A binder for this bacterial HAD-IIA family hydrolase faces a chemically mixed surface. Leucines, tyrosines and glycines lie among glutamines and charged residues of both signs, spread over helices and loops. The problem is to cover the nonpolar patches without crowding them or pressing like charges together.

The target sequence: MAMYEQIKAVLFDLDGTVYYGNQMIENADKVVQRFRELGKRVYCMTNNSTKSRQQICTKLEGMGLLFQKEQIYTSGYAAALYAREKGYKSVYVFGTEALKEEFAELGICASEAAEVVVVGYDMEFNYQKLTDALQAALQAKTIIACNKEKHYPGEGAKRMPGCGAMVGALEGSLGRKADYVIGKPNPLLLDVICTQQKLKREEILVVGDTYESDIQMAQEYGCQSIYISESEEKEPGDTKRVSHIKEILEWL

The starting design, a helical minibinder of 89 residues: DNEEEIDRLYQELKVLRKILAALYKAYQELRRNLPNSKDPAEDKAKIRIVRSLIREVERQIDRASEKIAELEDDDEDDDDDLRRIFRRR

Computed backbone of the complex, before any changes:
Amino acid sequence: MAMYEQIKAVLFDLDGTVYYGNQMIENADKVVQRFRELGKRVYCMTNNSTKSRQQICTKLEGMGLLFQKEQIYTSGYAAALYAREKGYKSVYVFGTEALKEEFAELGICASEAAEVVVVGYDMEFNYQKLTDALQAALQAKTIIACNKEKHYPGEGAKRMPGCGAMVGALEGSLGRKADYVIGKPNPLLLDVICTQQKLKREEILVVGDTYESDIQMAQEYGCQSIYISESEEKEPGDTKRVSHIKEILEWL
Amino acid sequence: DNEEEIDRLYQELKVLRKILAALYKAYQELRRNLPNSKDPAEDKAKIRIVRSLIREVERQIDRASEKIAELEDDDEDDDDDLRRIFRRR
């Protein structure tokens, strides 16, 4: 087992890597367990902005995958950390109640009028919510997007609209773009994980199914990566490609 | 001295990680078997116990890791480091 000897932590993407919607991908649990048996710390690193870290833990546990809250890194949580470190005391949240709770946990209250608007994914997105968010954004100095993913894989290989749809709707109404995007391919999540978990970038293995937001980001940051893709694309540099997450078991 | 204590902490981590891996395996087996359990209340109680043990072992791993980092020349808490990262925008 010489492969990945310097790796101390494995960071898994969720949608398209561990599960589609509510359906765990075959043997994702066994892959996670094998890295744990090898002594690697295992984390989730996701652009999700709809669920609290606890809700993600609950969803994963329903699939038989146990994670602690501190092992989950989301774009929503990173957005809340970002707002706290910038000194914002309140934000307008265009997103779910769970996203508002992530901010509240860090002492940042949700407000109908704030200098900062945070945009997250919301499956209950509608015209009224967009109208309300527009009023807040017209008065705000700063617009922060949790992520701008266009779409992501759901159950049955269906592509679901991503947070970029909500962001785009607001940007289109407002006539200007978000000032900062928290989530992947921005490496901010990697910076947060490395800082909080006291990890060096060369000690990290990123596992994901999206080339730009997982693999290219990891390469530019200085992490190792495993690319999950059924397409036989060129393997960039030292990145390993597998057609299915279960194939990782053959190397470990 | 620091190097001797760091070696002891790495040995402790090695044992804790093996225990943790075994606990996660036990958890997965209990969850996998739960739908067909002859005594679901007892098996759910076992799951709760294993989950609690996992959290305790992970806390011990975190403490040992933090102590190693302190002994190897770490000097800042996480909040200060995050401020530097976010200020660089």

Every structure and every effect on binding described here was predicted by computation, and none was measured. Each design was built from the best design so far and compared with it.

## Design 1: position 86

Changing phenylalanine 86 to tyrosine was expected to leave affinity about the same. In the binder's third helix, Phe86 lay against the target's Leu81, Tyr82, Glu85, Leu188 and Val192, with a backbone hydrogen bond to Lys86. Tyrosine kept most of this packing but lost Val192 and the hydrogen bond, and elsewhere the binder's Arg17 and Arg31 gave up contacts. The added hydroxyl seemed to offer nothing in this largely nonpolar patch, and phenylalanine stayed.

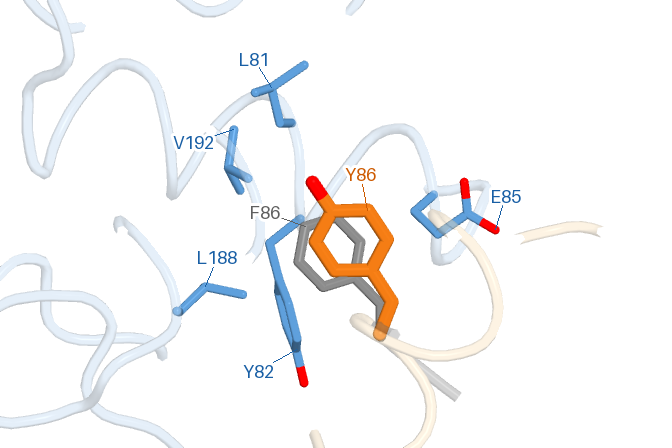
Phenylalanine 86 to tyrosine beside the target's Leu81, Tyr82, Glu85, Leu188 and Val192, with the old side chain in gray, the new one in orange and target residues in blue. Here and below, any dashes link polar atoms that lie close in one sampled model; only those that persist from model to model count as bonds in the text.

## Design 2: position 24

The substitution of tyrosine 24 to glutamine was expected to reduce affinity greatly. Tyr24, in the binder's first helix, had rested on the target's Arg36 and Leu66, whereas the variant could not be placed on the target with confidence. An aromatic ring offers a broad face to both leucine and arginine, which a smaller, polar amide probably could not replace. Tyrosine was kept.

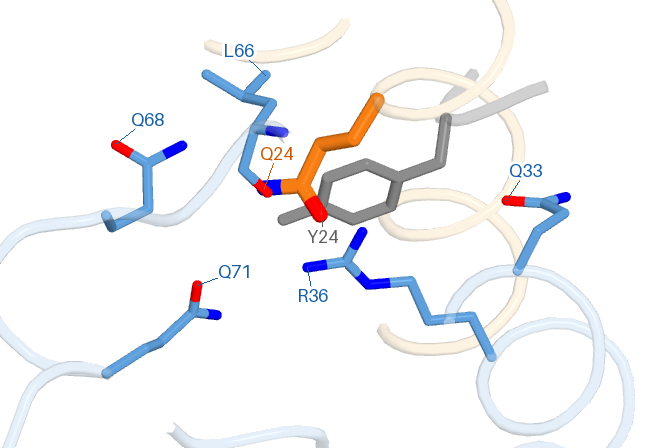
Tyrosine 24 to glutamine, overlaid on the earlier design's pose, near the target's Gln33, Arg36 and Leu66.

## Design 3: position 21

A large reduction in affinity was expected from changing alanine 21 to glutamate. This first-helix alanine sat against the target's Glu37 and made a backbone hydrogen bond to Gln33. No reliable binding arrangement emerged with glutamate, plausibly because it brought bulk into a close approach and negative charge next to Glu37. Alanine remained.

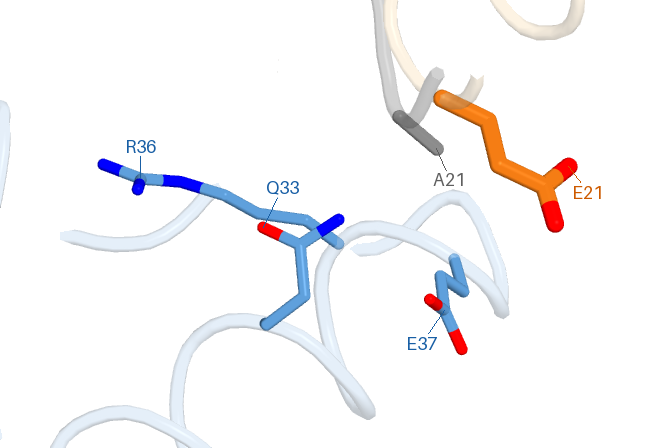
Alanine 21 to glutamate near the target's Gln33, Arg36 and Glu37.

## Design 4: position 89

Changing arginine 89 to tyrosine was expected to reduce affinity sharply. Arg89, at the binder's C-terminus, had lain against the target's Tyr82 and Tyr180, and the variant's position on the target was uncertain. Tyrosine can also pack against aromatic rings, so the old contacts did not explain the loss. The substitution was dropped.

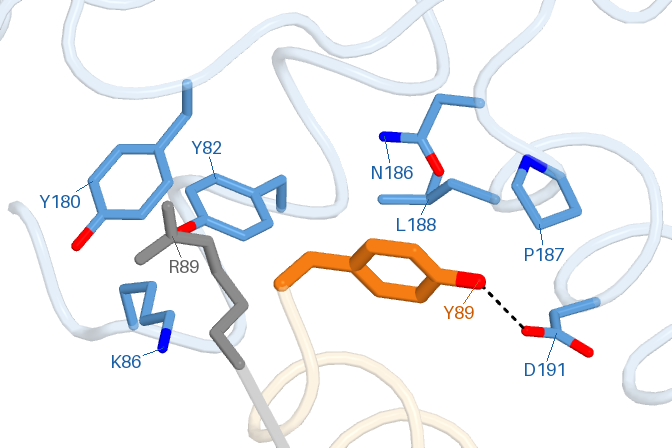
Arginine 89 to tyrosine with the target's Tyr82, Tyr180, Leu188 and Asp191.

## Design 5: position 25

With lysine 25 to glutamate, the design was expected to have reduced affinity. Lys25, in the binder's first helix, only grazed the target's Gln33 and Glu37, yet its replacement left no dependable model of the complex. Charge acts beyond direct contact, so reversing it near Glu37 may have introduced repulsion. Lysine was retained.

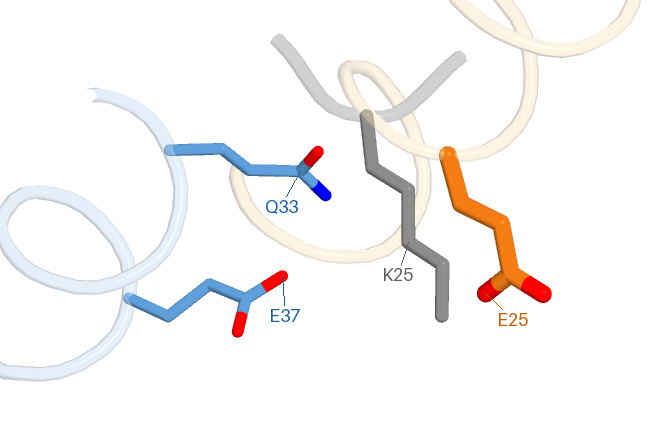
Lysine 25 to glutamate beside the target's Gln33 and Glu37.

## Design 6: position 24

Changing tyrosine 24 to arginine was expected to reduce affinity severely. The binder's ring had covered the target's Arg36 and Leu66, and once again its removal left the binding arrangement unresolved. Repulsion from Arg36 may have contributed, but neutral glutamine had fared poorly too, so loss of the aromatic face was the likelier shared cause. The starting sequence remained the best design so far.

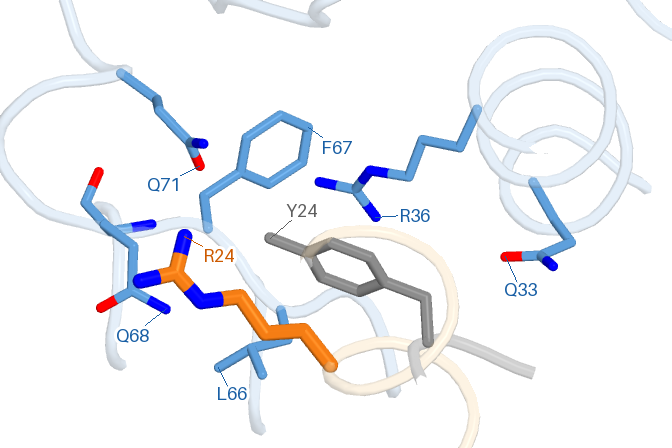
Tyrosine 24 to arginine, superimposed on the earlier design's pose, near the target's Arg36, Leu66 and Phe67.

## Design 7: position 27

The substitution of tyrosine 27 to tryptophan was expected to enhance affinity greatly. In the binder's first helix, Tyr27 had touched the target's Glu61 and Leu66 and hydrogen-bonded to Glu61. Tryptophan gave up that bond but kept the packing and extended it over Gly64 and Leu65, while the binder's Ile54 lost contact with Leu66. Glycine leaves backbone exposed for a flat ring to lie on, and wider coverage of this loop probably outweighed the losses. This became the best design so far.

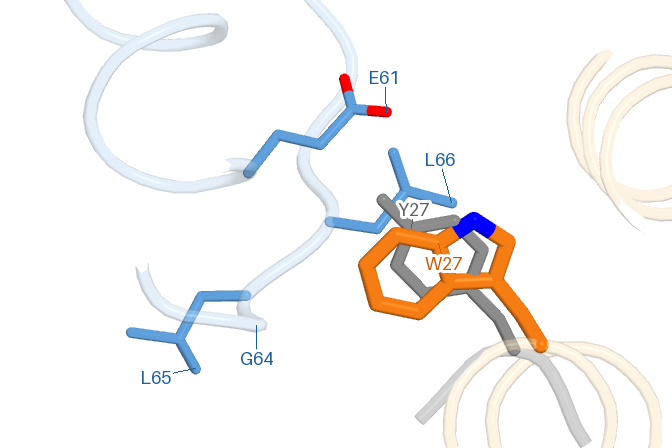
Tyrosine 27 to tryptophan against the target's Glu61, Gly64, Leu65 and Leu66.

## Design 8: position 28

Changing glutamine 28 to arginine was expected to reduce affinity by a wide margin. Beside the new tryptophan, Gln28 had only brushed the target's Asp29, Gln33 and Gly64. Arginine formed a salt bridge with Asp29 and leaned on Gln33, and the binder's Arg89 gained a backbone hydrogen bond to the target's Tyr82. These apparent gains did not account for the outcome, although a salt bridge does not always repay the cost of stripping water from its charges. The substitution was discarded.

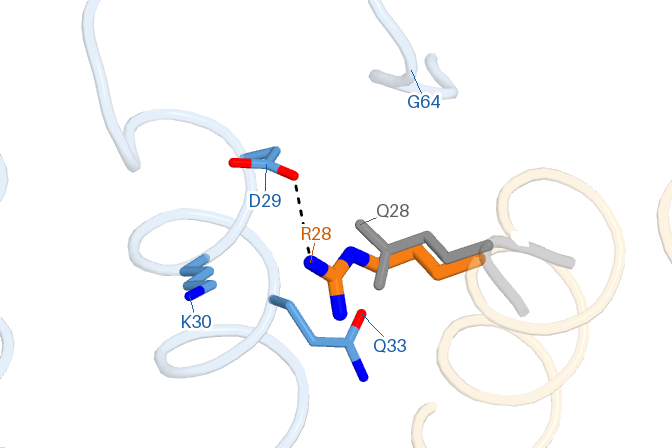
Glutamine 28 to arginine near the target's Asp29, Lys30, Gln33 and Gly64.

## Design 9: positions 28 and 31

Together, glutamine 28 to methionine and arginine 31 to histidine were expected to enhance affinity. Both sat in the binder's first helix. Where glutamine had hardly reached the target's Asp29 and Gln33, methionine settled against them, perhaps because it is flexible and uncharged. Histidine kept arginine's hydrogen bond to the backbone of the target's Glu61, but lost the bond to Gly62 and the packing on Gly64. The binder's Ala21 also gained contact with the target's Arg36. Neither substitution could be credited alone, and both were carried forward.

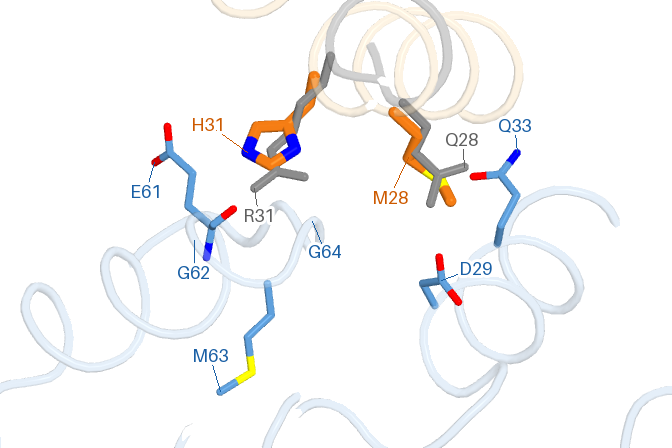
Glutamine 28 to methionine and arginine 31 to histidine with the target's Asp29, Gln33, Glu61, Gly62 and Gly64.

## Design 10: position 89

In this background, arginine 89 to tyrosine was expected to have little effect on affinity. The binder's Arg89 now touched the target's Tyr180 and Leu188 and formed a salt bridge with Asp191. Tyrosine kept the packing, extended it to Asn186, Pro187 and Asp191, and hydrogen-bonded to Asp191 and, through backbone, to Tyr82. The binder's Arg88 took up a salt bridge with Asp191 but came near the target's like-charged Arg201. Gains and losses may have cancelled, and arginine stayed. The contrast with design 4 suggested that the effect depended on the rest of the binder.

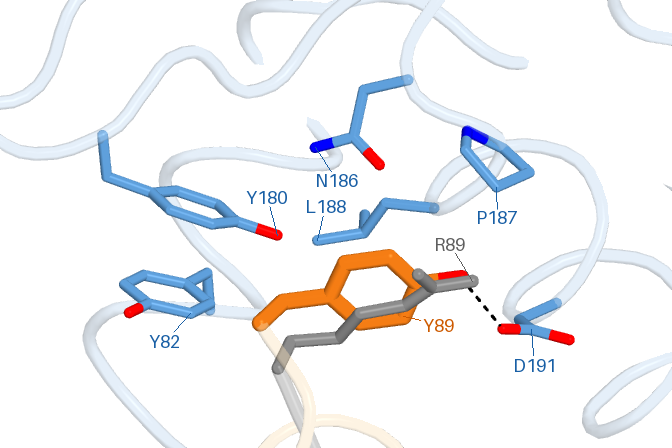
Arginine 89 to tyrosine among the target's Tyr82, Tyr180, Asn186, Pro187, Leu188 and Asp191.

## Design 11: position 17

Enhanced affinity was expected from changing arginine 17 to leucine. Arg17, in the binder's first helix, had lain against the target's Gly39 and Arg41, putting positive charges close together. Leucine kept only the Gly39 contact. The target's Arg41 then met the binder's Ile61 and formed a salt bridge with its Asp62, while the binder's Tyr10 hydrogen-bonded to the target's Lys8. Relieving the repulsion probably freed Arg41 for more suitable partners. This became the best design so far.

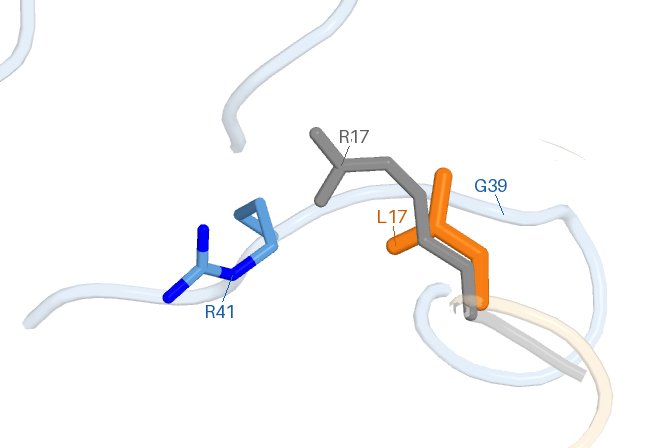
Arginine 17 to leucine beside the target's Gly39 and Arg41.

## Design 12: positions 58 and 69

Combining glutamate 58 to arginine with alanine 69 to isoleucine was expected to reduce affinity. In the binder's second helix, Glu58 had hydrogen-bonded to the target's Gln71; arginine merely touched Gln71 and bonded to Gln68 instead. Isoleucine made firmer contact with the target's Lys198 than alanine had. However, the binder's Arg55 lost its own bond to Gln68, and its Tyr10 and Ile61 lost their contacts. The disturbed polar network may have cost more than the packing gained, though neither substitution was tested alone. Both were dropped.

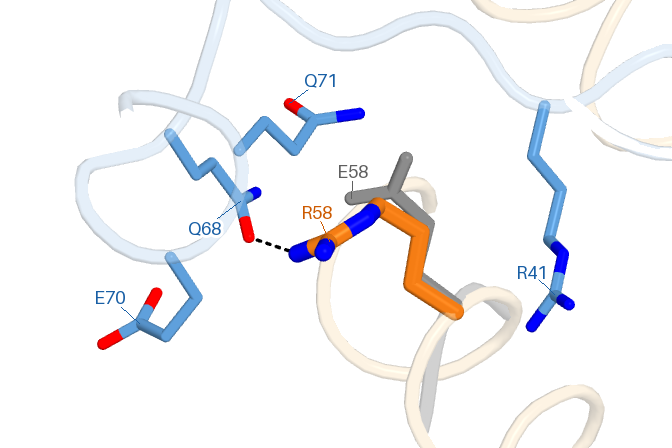
Glutamate 58 to arginine near the target's Arg41, Gln68, Glu70 and Gln71.

## Design 13: positions 78 and 89

Pairing aspartate 78 to threonine with arginine 89 to tyrosine was expected to leave affinity essentially unchanged. Neither residue at binder loop position 78 held a lasting contact with the target. Tyr89 again exchanged the salt bridge with the target's Asp191 for a hydrogen bond and wider packing, including Asn186 and Pro187, while the binder's Phe86 lost its backbone bond to the target's Lys86. The trade again appeared even, and neither substitution was kept.

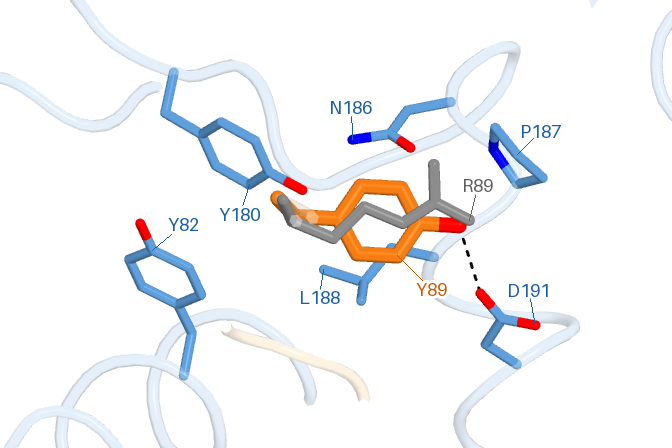
Arginine 89 to tyrosine with the target's Tyr180, Asn186, Pro187, Leu188 and Asp191.

## Design 14: positions 17 and 25

Changing leucine 17 to aspartate along with lysine 25 to tyrosine was expected to reduce affinity. Like leucine, aspartate touched the target's Gly39, but it formed no salt bridge with nearby Arg41. Tyrosine still skimmed the target's Gln33 and lost lysine's faint contact with Glu37. The binder's Tyr10, Ala21 and Ile61 lost contacts with the target's Lys8, Arg36 and Arg41, respectively. An unpaired charge at 17 or the missing lysine at 25 could have been responsible, and neither substitution was retained.

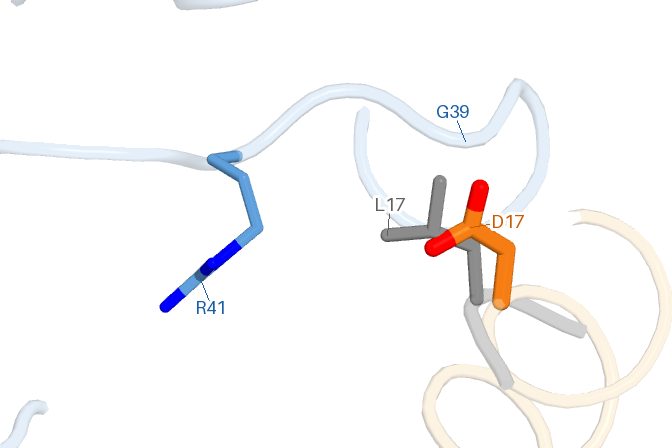
Leucine 17 to aspartate beside the target's Gly39 and Arg41.

## What the predictions favor

Design 11 was the best overall, with a confidently modelled interface and an expected affinity far above that of the start. It carried arginine 17 to leucine, tyrosine 27 to tryptophan, glutamine 28 to methionine and arginine 31 to histidine.

Its sequence: DNEEEIDRLYQELKVLLKILAALYKAWMELHRNLPNSKDPAEDKAKIRIVRSLIREVERQIDRASEKIAELEDDDEDDDDDLRRIFRRR

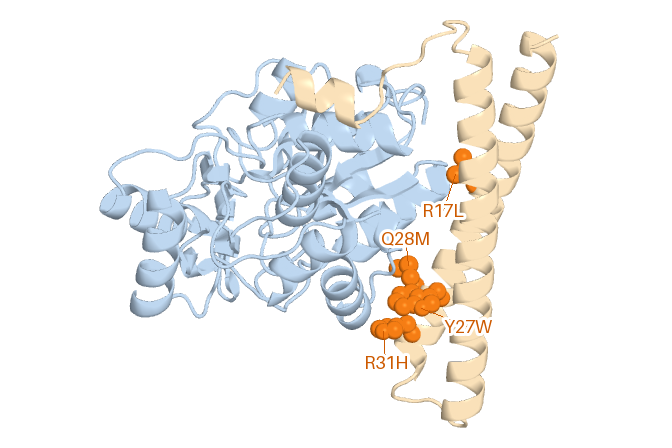
The whole final complex, with the target in pale blue, the binder in pale orange and the side chains that differ from the start as orange spheres.

The predictions favored a first helix built around aromatic rings: tyrosine at binder position 24 against the target's Arg36 and Leu66, and tryptophan at 27 across Glu61 and the Gly64 to Leu66 loop. Around them, they favored a small residue at 21, nonpolar leucine at 17, lysine at 25, and methionine at 28 paired with histidine at 31.

In the second helix, the favored design used Arg51 and Asp62 for salt bridges with the target's Glu61 and Arg41, and Arg55 and Glu58 for hydrogen bonds with its Gln68 and Gln71. The third helix supplied nonpolar packing through Leu82, Ile85 and Phe86. Tyrosine brought no expected gain at 86 or 89.

The predictions argued against removing the ring at 24, placing arginine at 28, or putting like charges near the target's Glu37 and Arg41. An added salt bridge or wider packing did not by itself ensure higher predicted affinity.